The target is a flavin reductase family protein from an unclassified Caballeronia: MMGNEHLTAPSIQDDFRACFQRHMTTVTIVTSQFGGLRAGLAATAVCSLSDSPPSMLISINHNARACELIRASGAFSVNMLADSQLDVATVFSRSAKSADEAEQKFINGGAWEEQDGLPWLSGALANVSCRVLKEVPVASHSVFIGEVQGIRLLSNGNPLLYGFREFHGKGLPLQRAVSASVAR

The starting design is a 63-residue minibinder: MKEITINMKPLKESEELEKKFKEYKERFDKVPKDFLLNDEKFRKAIIKELKENGIEATFIIKD

Predicted structure:
């Protein structure tokens, strides 16, 4: 038995957080809009579900104002960030305690359009509008399953990634040796 | 401890409006009561949305 393992052993919660910090994913902003009020938060817990019909899911903390707007409107958007949009990610990572604070994020972070009754980030790598099919509340979060209503894609761009508690760019592809040209 | 309820009334009798009424009630029943109590703008947004869809609504707050 090594001498300090019981004093420094991480909890299962510590290991859980460390595990998912290794899950490098595209940063998104999840938004919703209801009655002229809009809210959004930076999120990485998004997943495609089916392509027939196109569907996806998100996991969102019950403390987020966006959660309540999604419940009220029955709709949400997912805005996948380009690597040039770190400033947007930073603004939307902050909590908002009121409708006014939630609105300030849209004023201070990025340029926003309205599509399908939902805020869409201009210049995002992708925008997806969803109608909620089902909500599954689990502990502190709800999973919202959405049917896709609209998509816009940026023709050229690289994702903003999050992992290891940091934001990252895409980086170089690993299979460069086969495609490398012998310049001269 | 304050309590809040929403009284909703369809303005007309129709199967389409009854379906909308049930959908709205299901959505709004999921909103935490504390959130409704503490956000006047959100309560006003609910009333406006319901009115635009043929449903009259008011909130009643009791101590």
């Amino acid at each position: 038995m090594m001498g300090n393992e019981h004093l420094t052993a991480p909890s299962i919660q510590d290991d859980f957080r460390a595990c998912f910090q290794r899950h490098m994913t595209t940063v998104t902003i999840v938004t919703s809009q209801f009655g002229g009020l809009r809210a959004g938060l930076a999120a990485t817990a998004v997943c495609s579900l089916s392509d027939s019909p196109p569907s996806m899911l998100i996991s969102i903390n019950h403390n987020a104002r966006a959660c309540e707007l999604i419940r009220a409107s029955g709709a949400f958007s997912v805005n996948m960030l380009a690597d040039s949009q770190l400033d947007v990610a930073t603004v939307f990572s902050r909590s908002a305690k009121s409708a006014d604070e939630a609105e300030q994020k849209f004023i201070n972070g990025g340029a926003w359009e309205e599509q399908d009754g939902l805020p869409w980030l201009s210049g995002a790598l992708a925008n997806v509008s969803c109608r909620v099919l089902k909500e599954v509340p689990v502990a502190s979060h709800s999973v919202f399953i959405g049917e896709v209503q609209g998509i816009r894609l940026l023709s050229n761009g690289n994702p903003l990634l999050y992992g290891f508690r940091e934001f990252h760019g895409k980086g170089l592809p690993l299979q460069r040796a086969v495609s490398a040209s012998v310049a001269r | 401890m304050k309590e809040i309820t929403i009284n909703m009334k369809p303005l007309k009798e129709s199967e389409e409006l009854e379906k909308k009424f049930k959908e709205y009630k299901e959505r709004f029943d999921k909103v935490p009561k504390d959130f409704l109590l503490n956000d006047e703008k959100f309560r006003k947004a609910i009333i406006k949305e319901l009115k635009e869809n043929g449903i009259e609504a008011t909130f009643i707050i009791k101590d």

The site on the target combines hydrophobic residues (Phe34, Leu37, Leu69 and Ala72) with charged ones (Arg65, Glu68, Arg71 and Asp100). The binder meets it with three helices and their connecting loops. Every structure and binding outcome here is a prediction, with no experimental measurement behind it.

Each variant is compared with the parent sequence, meaning the best design so far. Substitutions are always in the binder.

## Lys30Tyr

Would you keep the Lys30Tyr variant or drop it? Drop it; predicted binding suffers. Lys30, in the binder's first helix, only grazes the target's Arg71 and Glu135, yet with tyrosine there the complex cannot be placed reliably. Losing a positive charge near Glu135 may contribute.

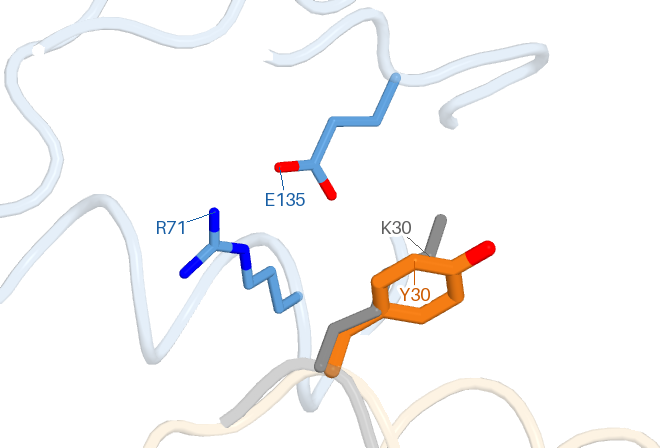
Lys30Tyr beside the target's Arg71 and Glu135, with the old side chain gray, the new one orange and target residues blue. Only one of the repeated predictions is pictured each time, with dashes for its possible hydrogen bonds; the discussion ignores those that don't recur across predictions.

## Phe35Ala and Glu49Asp

Should Phe35Ala with Glu49Asp be avoided? Yes, modelled binding drops. Phe35, in the second helix, lies against the target's Arg65 and Glu68, while Glu49, in the third, rests on the target's Phe34. Both substitutions shorten a contacting side chain, and no dependable binding mode remains. Either could be responsible.

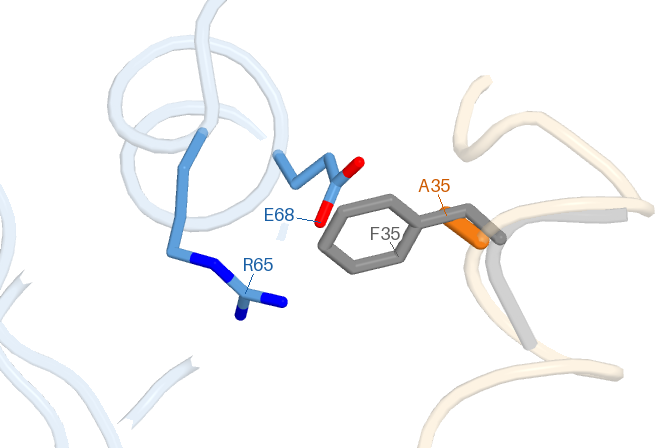
Phe35Ala with the target's Arg65 and Glu68.

## Phe35His

Is binding preserved in the Phe35His variant? No, it is predicted to weaken, and the binder's placement becomes uncertain. Histidine keeps a flat ring but is smaller and more polar, so it may cover the aliphatic stems of the target's Arg65 and Glu68 less well.

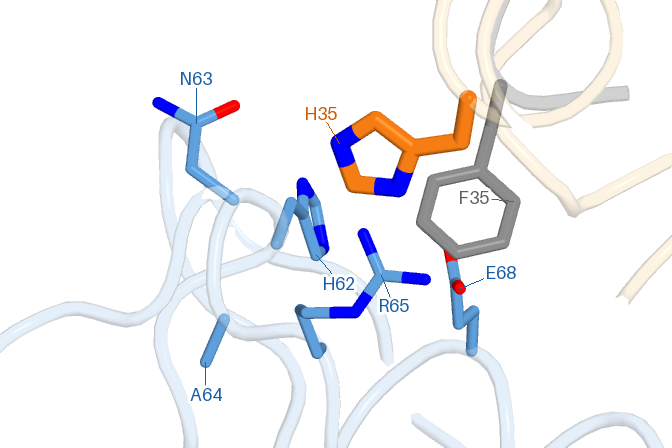
Phe35His with the target's His62, Asn63, Ala64, Arg65 and Glu68.

## Asp39Asn and Ile46Val

Does the variant with Asp39Asn and Ile46Val bind more poorly than the parent sequence? No, computed binding is comparable, though the pair is not carried forward. Loop residue Asp39 forms a salt bridge with the target's Arg65, which asparagine replaces with a hydrogen bond. Valine, in the third helix, still touches the target's Phe34 as isoleucine does. The binder's Phe42 loses contact with the target's Leu37.

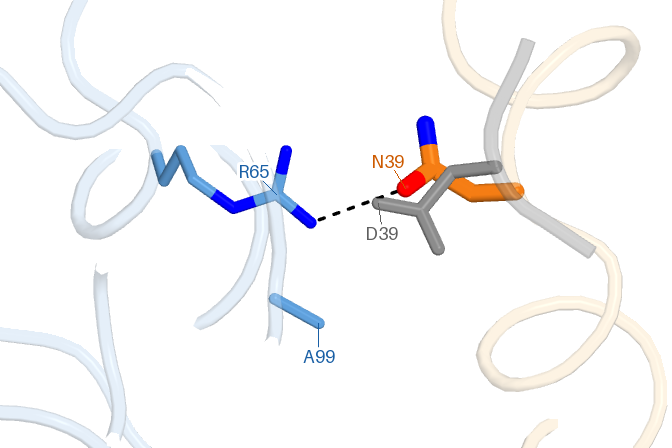
Asp39Asn with the target's Arg65 and Ala99.

## Asp39Ala

Is Asp39Ala harmful or helpful to the complex? Harmful, by prediction, leaving no well-defined pose. Alanine's methyl group can offer the target's Arg65 neither a salt bridge nor a hydrogen bond. Together with the asparagine result, this suggests that a polar link matters more than the charge itself.

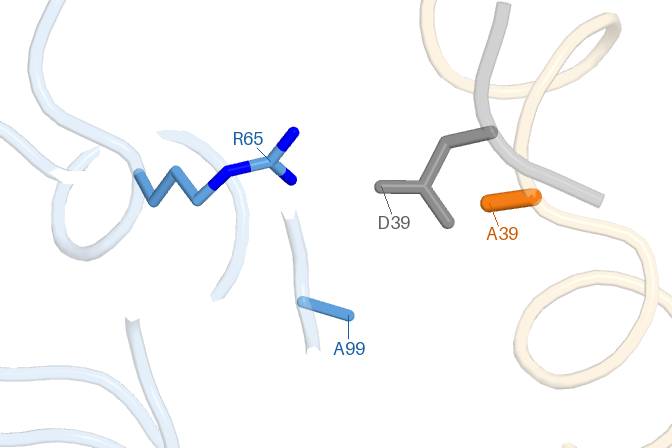
Asp39Ala with the target's Arg65 and Ala99.

## Ala45Leu

Would you keep Ala45Leu? No; binding is expected to suffer. Ala45, in the third helix, sits against the target's Phe34, Gly35 and Leu37. With leucine the binder finds no convincing placement, probably because the helix lies too close to the target to admit a larger side chain.

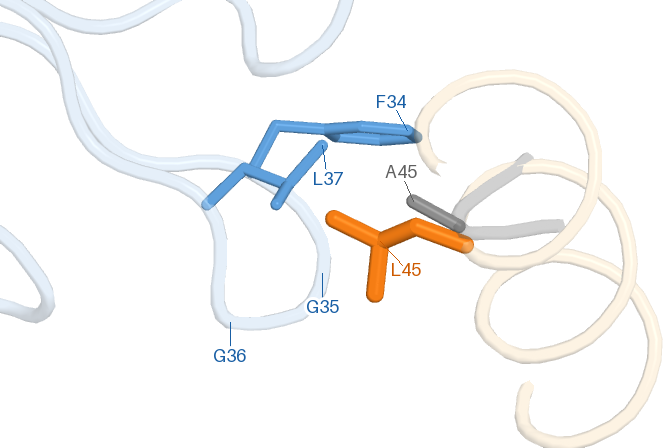
Ala45Leu laid onto the earlier design's pose, with the target's Phe34, Gly35, Gly36 and Leu37.

## Phe42Leu and Glu49Val

Should Phe42Leu with Glu49Val be avoided? Not necessarily; the pair is predicted to be neutral, and the parent sequence stays. Phe42, in the third helix, touches the target's Phe34, Leu37, Leu69 and Ala72, whereas leucine reaches only Leu37. Val49 maintains the contact with Phe34.

Elsewhere, the binder's Arg27 loses its hydrogen bond to the target's Ala72, Pro32 leaves the target's Glu68, and Asp39 approaches that like-charged glutamate. The contacts do not explain why these changes cost so little.

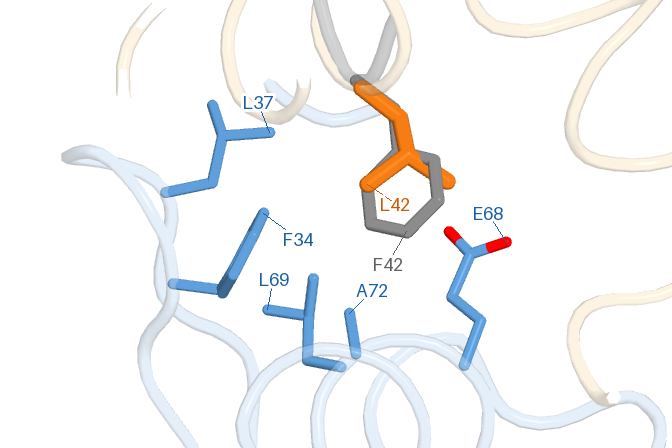
Phe42Leu with the target's Phe34, Leu37, Glu68, Leu69 and Ala72.

## Val31Ala and Asp39Thr

Does binding survive Val31Ala and Asp39Thr intact? No, it falls in the model, and the pose is unresolved. Loop residue Val31 only brushes the target's Glu68, and alanine has even less reach. Threonine is polar but may be poorly shaped to take over Asp39's link to the target's Arg65. The two effects cannot be separated.

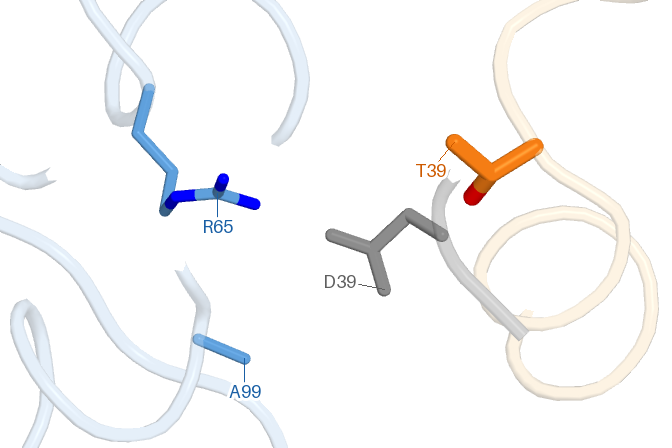
Asp39Thr with the target's Arg65 and Ala99.

## Phe42Leu and Ile46Met

Is it true that Phe42Leu with Ile46Met binds more poorly than the parent sequence? Yes, according to the prediction, which yields no reliable arrangement. Both original residues touch the target's Phe34. Since Leu42 is tolerated alongside Val49, the trouble may lie in the longer, more flexible methionine or in changing two neighbors together.

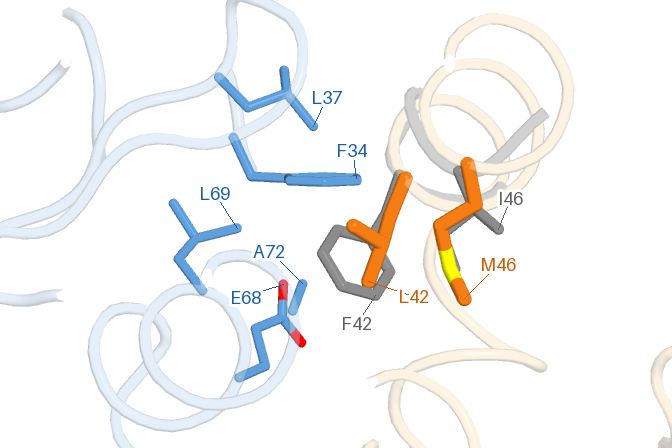
Phe42Leu and Ile46Met with the target's Phe34, Leu37, Glu68, Leu69 and Ala72.

## Phe28Ile and Phe35Gln

Is Phe28Ile with Phe35Gln harmful or helpful? Neither; modelled binding is about level, and the pair is set aside. Phe28, in the first helix, touches the target's Phe34 and Ala72, but isoleucine makes no lasting contact. Gln35 gives up packing against the target's Arg65 and Glu68, merely skimming His62 and Glu68.

The binder's Arg27 gains contact with Ala72, and its Phe42 trades Phe34 and Leu37 for Glu68, which Pro32 leaves and Asp39 approaches. This rearrangement may compensate, so a ring at position 35 is not essential in every setting.

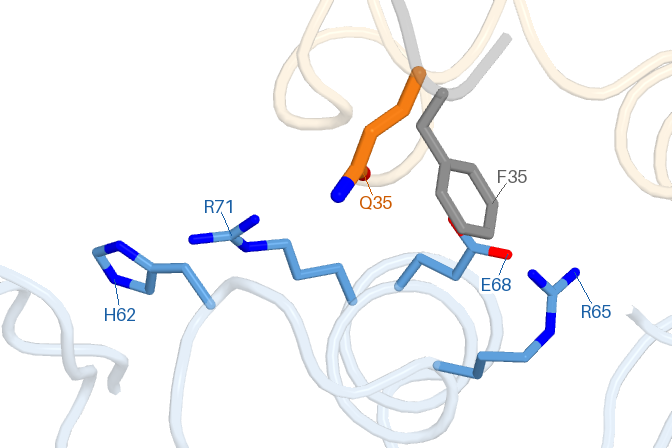
Phe35Gln with the target's His62, Arg65, Glu68 and Arg71.

## Lys41Met and Ala45Val

Would you keep or drop Lys41Met with Ala45Val? Drop it; computed binding declines and the pose is in doubt. Lys41, in the third helix, lies along the target's Leu37 and Ala99 and forms a salt bridge with Asp100. Methionine cannot make that bridge, and valine adds bulk near the target's Gly35. Either might account for the loss.

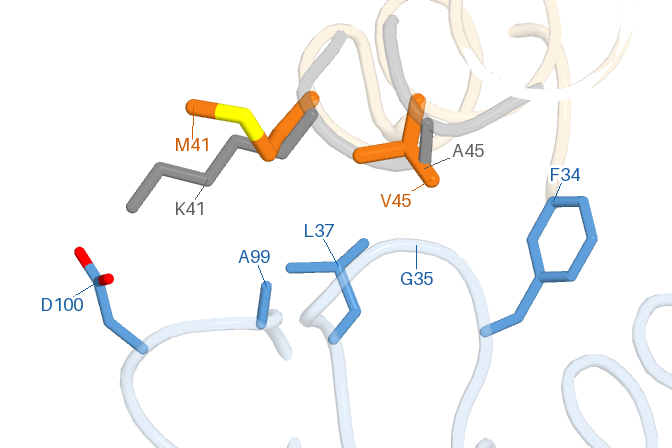
Ala45Val and Lys41Met with the target's Phe34, Gly35, Leu37, Ala99 and Asp100.

## Ala45His

Should Ala45His be avoided? Yes, predicted binding drops, with no trustworthy pose. Histidine differs chemically from leucine and valine, but all three are larger than alanine. Crowding against the target's Phe34, Gly35 and Leu37 is the simplest shared explanation.

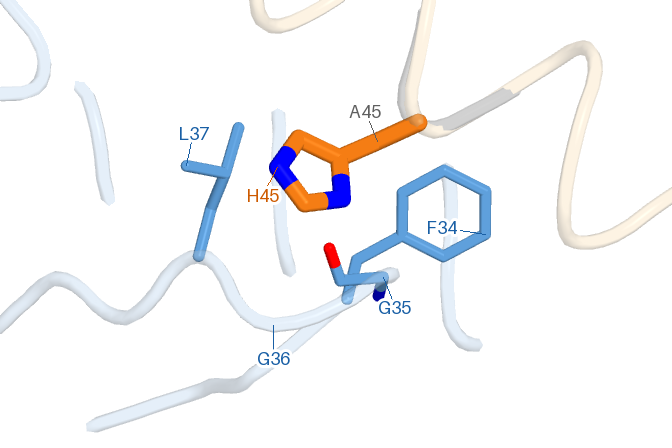
Ala45His laid onto the earlier design's pose, with the target's Phe34, Gly35, Gly36 and Leu37.

## Lys25Gln and Val31Leu

Is binding preserved with Lys25Gln and Val31Leu? Preserved and greatly improved in the prediction, so this becomes the parent sequence. Where valine only brushes the target's Glu68, the longer leucine settles against it. The binder's Arg27 also gains packing with the target's Ala72, while Ala45 loses the target's Phe34.

Position 25, in the first helix, makes no consistent target contact before or after. Leu31 is therefore the likelier contributor, though neither substitution is tested alone.

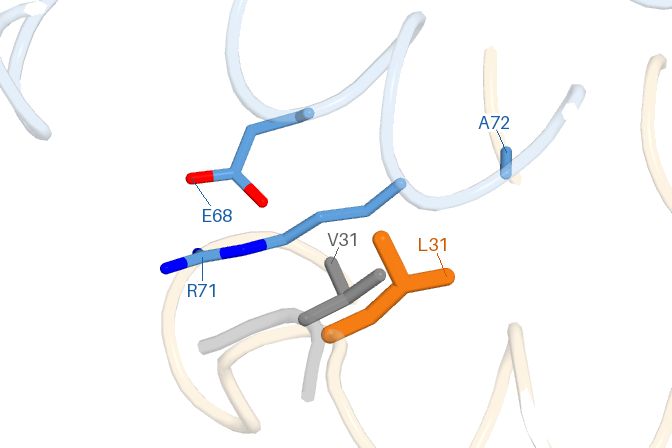
Val31Leu with the target's Glu68, Arg71 and Ala72.

## Pro32Tyr

Does Pro32Tyr bind more poorly than the new parent sequence? Yes, it is expected to. Loop residue Pro32 rests on the target's Glu68. Tyrosine touches His62, Glu68 and Arg71, hydrogen-bonds to His62, and adds a backbone hydrogen bond to Glu68. However, the binder's Arg27 loses its packing with the target's Ala72. The bulky ring may shift the binder, but the contacts alone do not explain the decline.

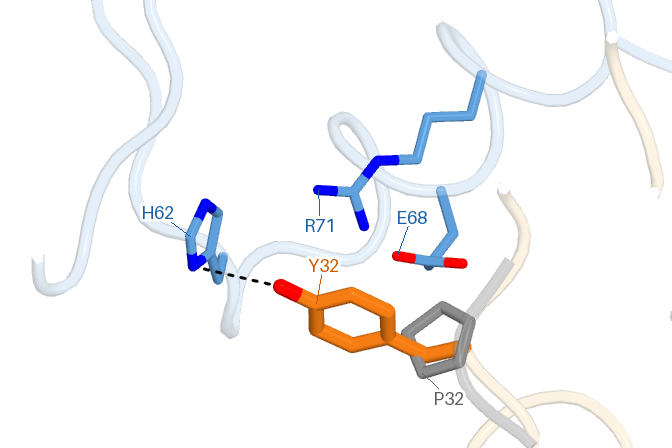
Pro32Tyr with the target's His62, Glu68 and Arg71.

## Arg27Ile

Is Arg27Ile harmful or helpful? Very harmful in the model, with no credible pose remaining. From the first helix, Arg27 hydrogen-bonds to the backbone of the target's Ala72 and Ser73 and lies against both, as well as Gly74. Arginine suits the exposed carbonyls at a helix end, and isoleucine has neither its reach nor its hydrogen-bond donors, which probably explains the large loss.

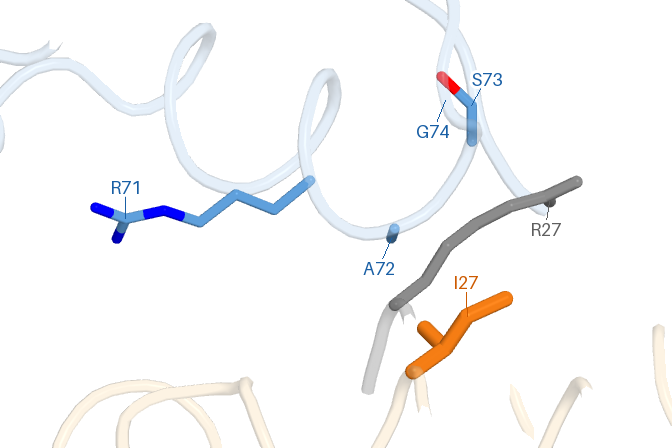
Arg27Ile with the target's Arg71, Ala72, Ser73 and Gly74.

## Phe21Leu

Would you keep Phe21Leu or drop it? Keep it; predicted binding improves, and it joins the parent sequence. Neither residue at this first-helix position holds a contact with the target, and the only interface change is that the binder's Phe42 leaves the target's Phe34. The benefit may be indirect, through the packing of the binder's own helices.

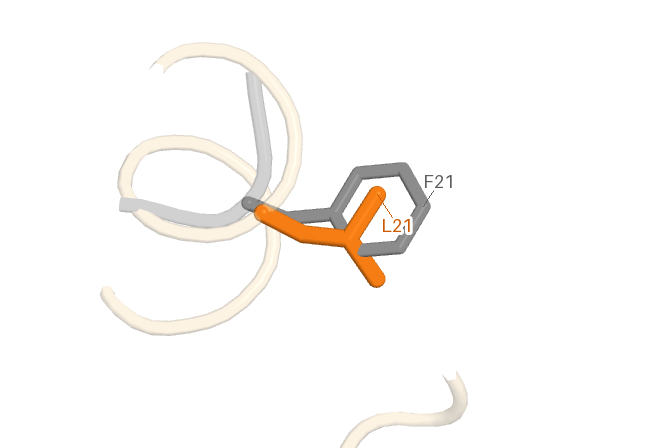
Phe21Leu, with no target residue close enough to be drawn.

## Lys30Gln

Should Lys30Gln be avoided? Yes, computed binding weakens. Glutamine grazes the target's Arg71 and Glu135 just as lysine does, and the binder's Phe42 regains the target's Phe34. Both glutamine and tyrosine remove the positive charge here, hinting that loose attraction to Glu135 is useful.

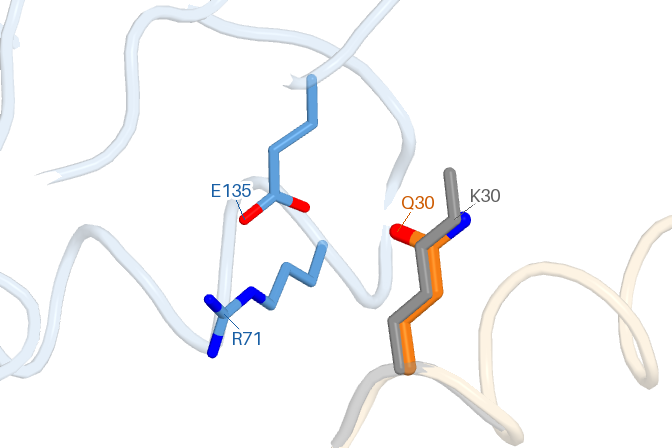
Lys30Gln with the target's Arg71 and Glu135.

## Pro32Ser

Is binding preserved in the Pro32Ser variant? Preserved and improved, by prediction, so serine is carried forward. Proline's packing against the target's Glu68 gives way to a backbone hydrogen bond, plausibly because serine has the amide hydrogen that proline lacks. The binder's Leu31 also gains contact with the target's Ala72. Tyrosine makes a backbone bond too, so serine's small size may be what lets it pay off.

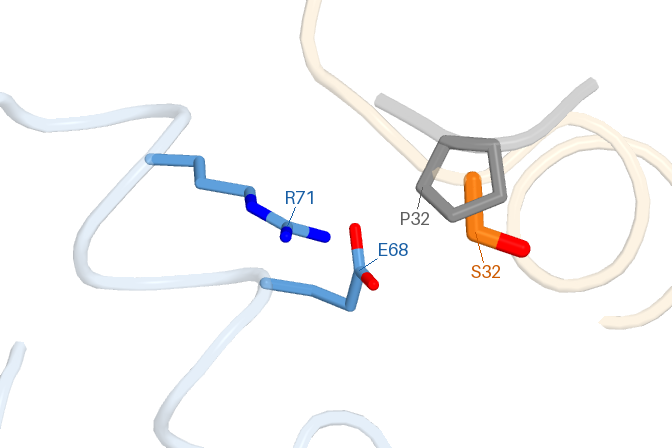
Pro32Ser with the target's Glu68 and Arg71.

## What this target wants

The best design overall carries Phe21Leu, Lys25Gln, Val31Leu and Pro32Ser: MKEITINMKPLKESEELEKKLKEYQERFDKLSKDFLLNDEKFRKAIIKELKENGIEATFIIKD

It is predicted to bind far better than the starting design, through a confidently modelled interface.

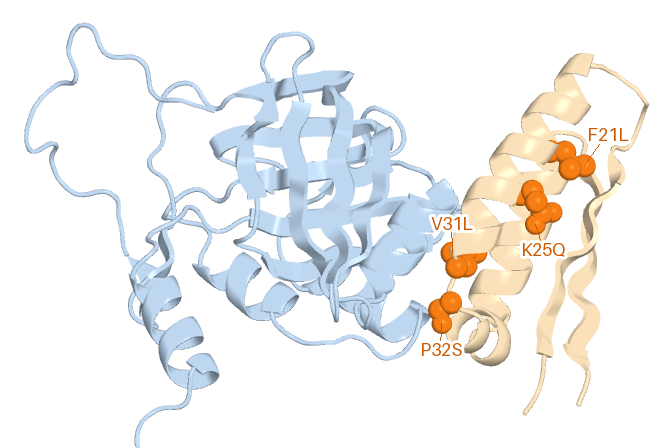
The final complex, with the target pale blue, the binder pale orange and side chains that differ from the start as orange spheres.

The predictions favor a binder that meets the target's polar groups with well-placed partners. Arg27 bonds to the backbone of the target's Ala72 and Ser73, and replacing it with isoleucine brings the largest predicted loss. Position 39 suits aspartate or asparagine opposite the target's Arg65. Lys41 pairs with the target's Asp100, though its role is never isolated, and lysine is preferred at position 30.

In the first loop, the models favor leucine at 31, covering the target's Glu68, Arg71 and Ala72, followed by a small residue with a free backbone amide at 32. Leucine is also favored at 21, away from the interface.

Packing carries the rest. The binder's Tyr24, Phe28, Ile46 and Glu49 surround the target's Phe34, its Phe42 covers Leu37, Leu69 and Ala72, and its Phe35 lies over Arg65 and Glu68. Some paired substitutions among these binder residues are tolerated, but none improves predicted binding.

The predictions argue against anything larger than alanine at 45, a bulky ring at 32, histidine at 35, and removing the polar groups at 27 or 39.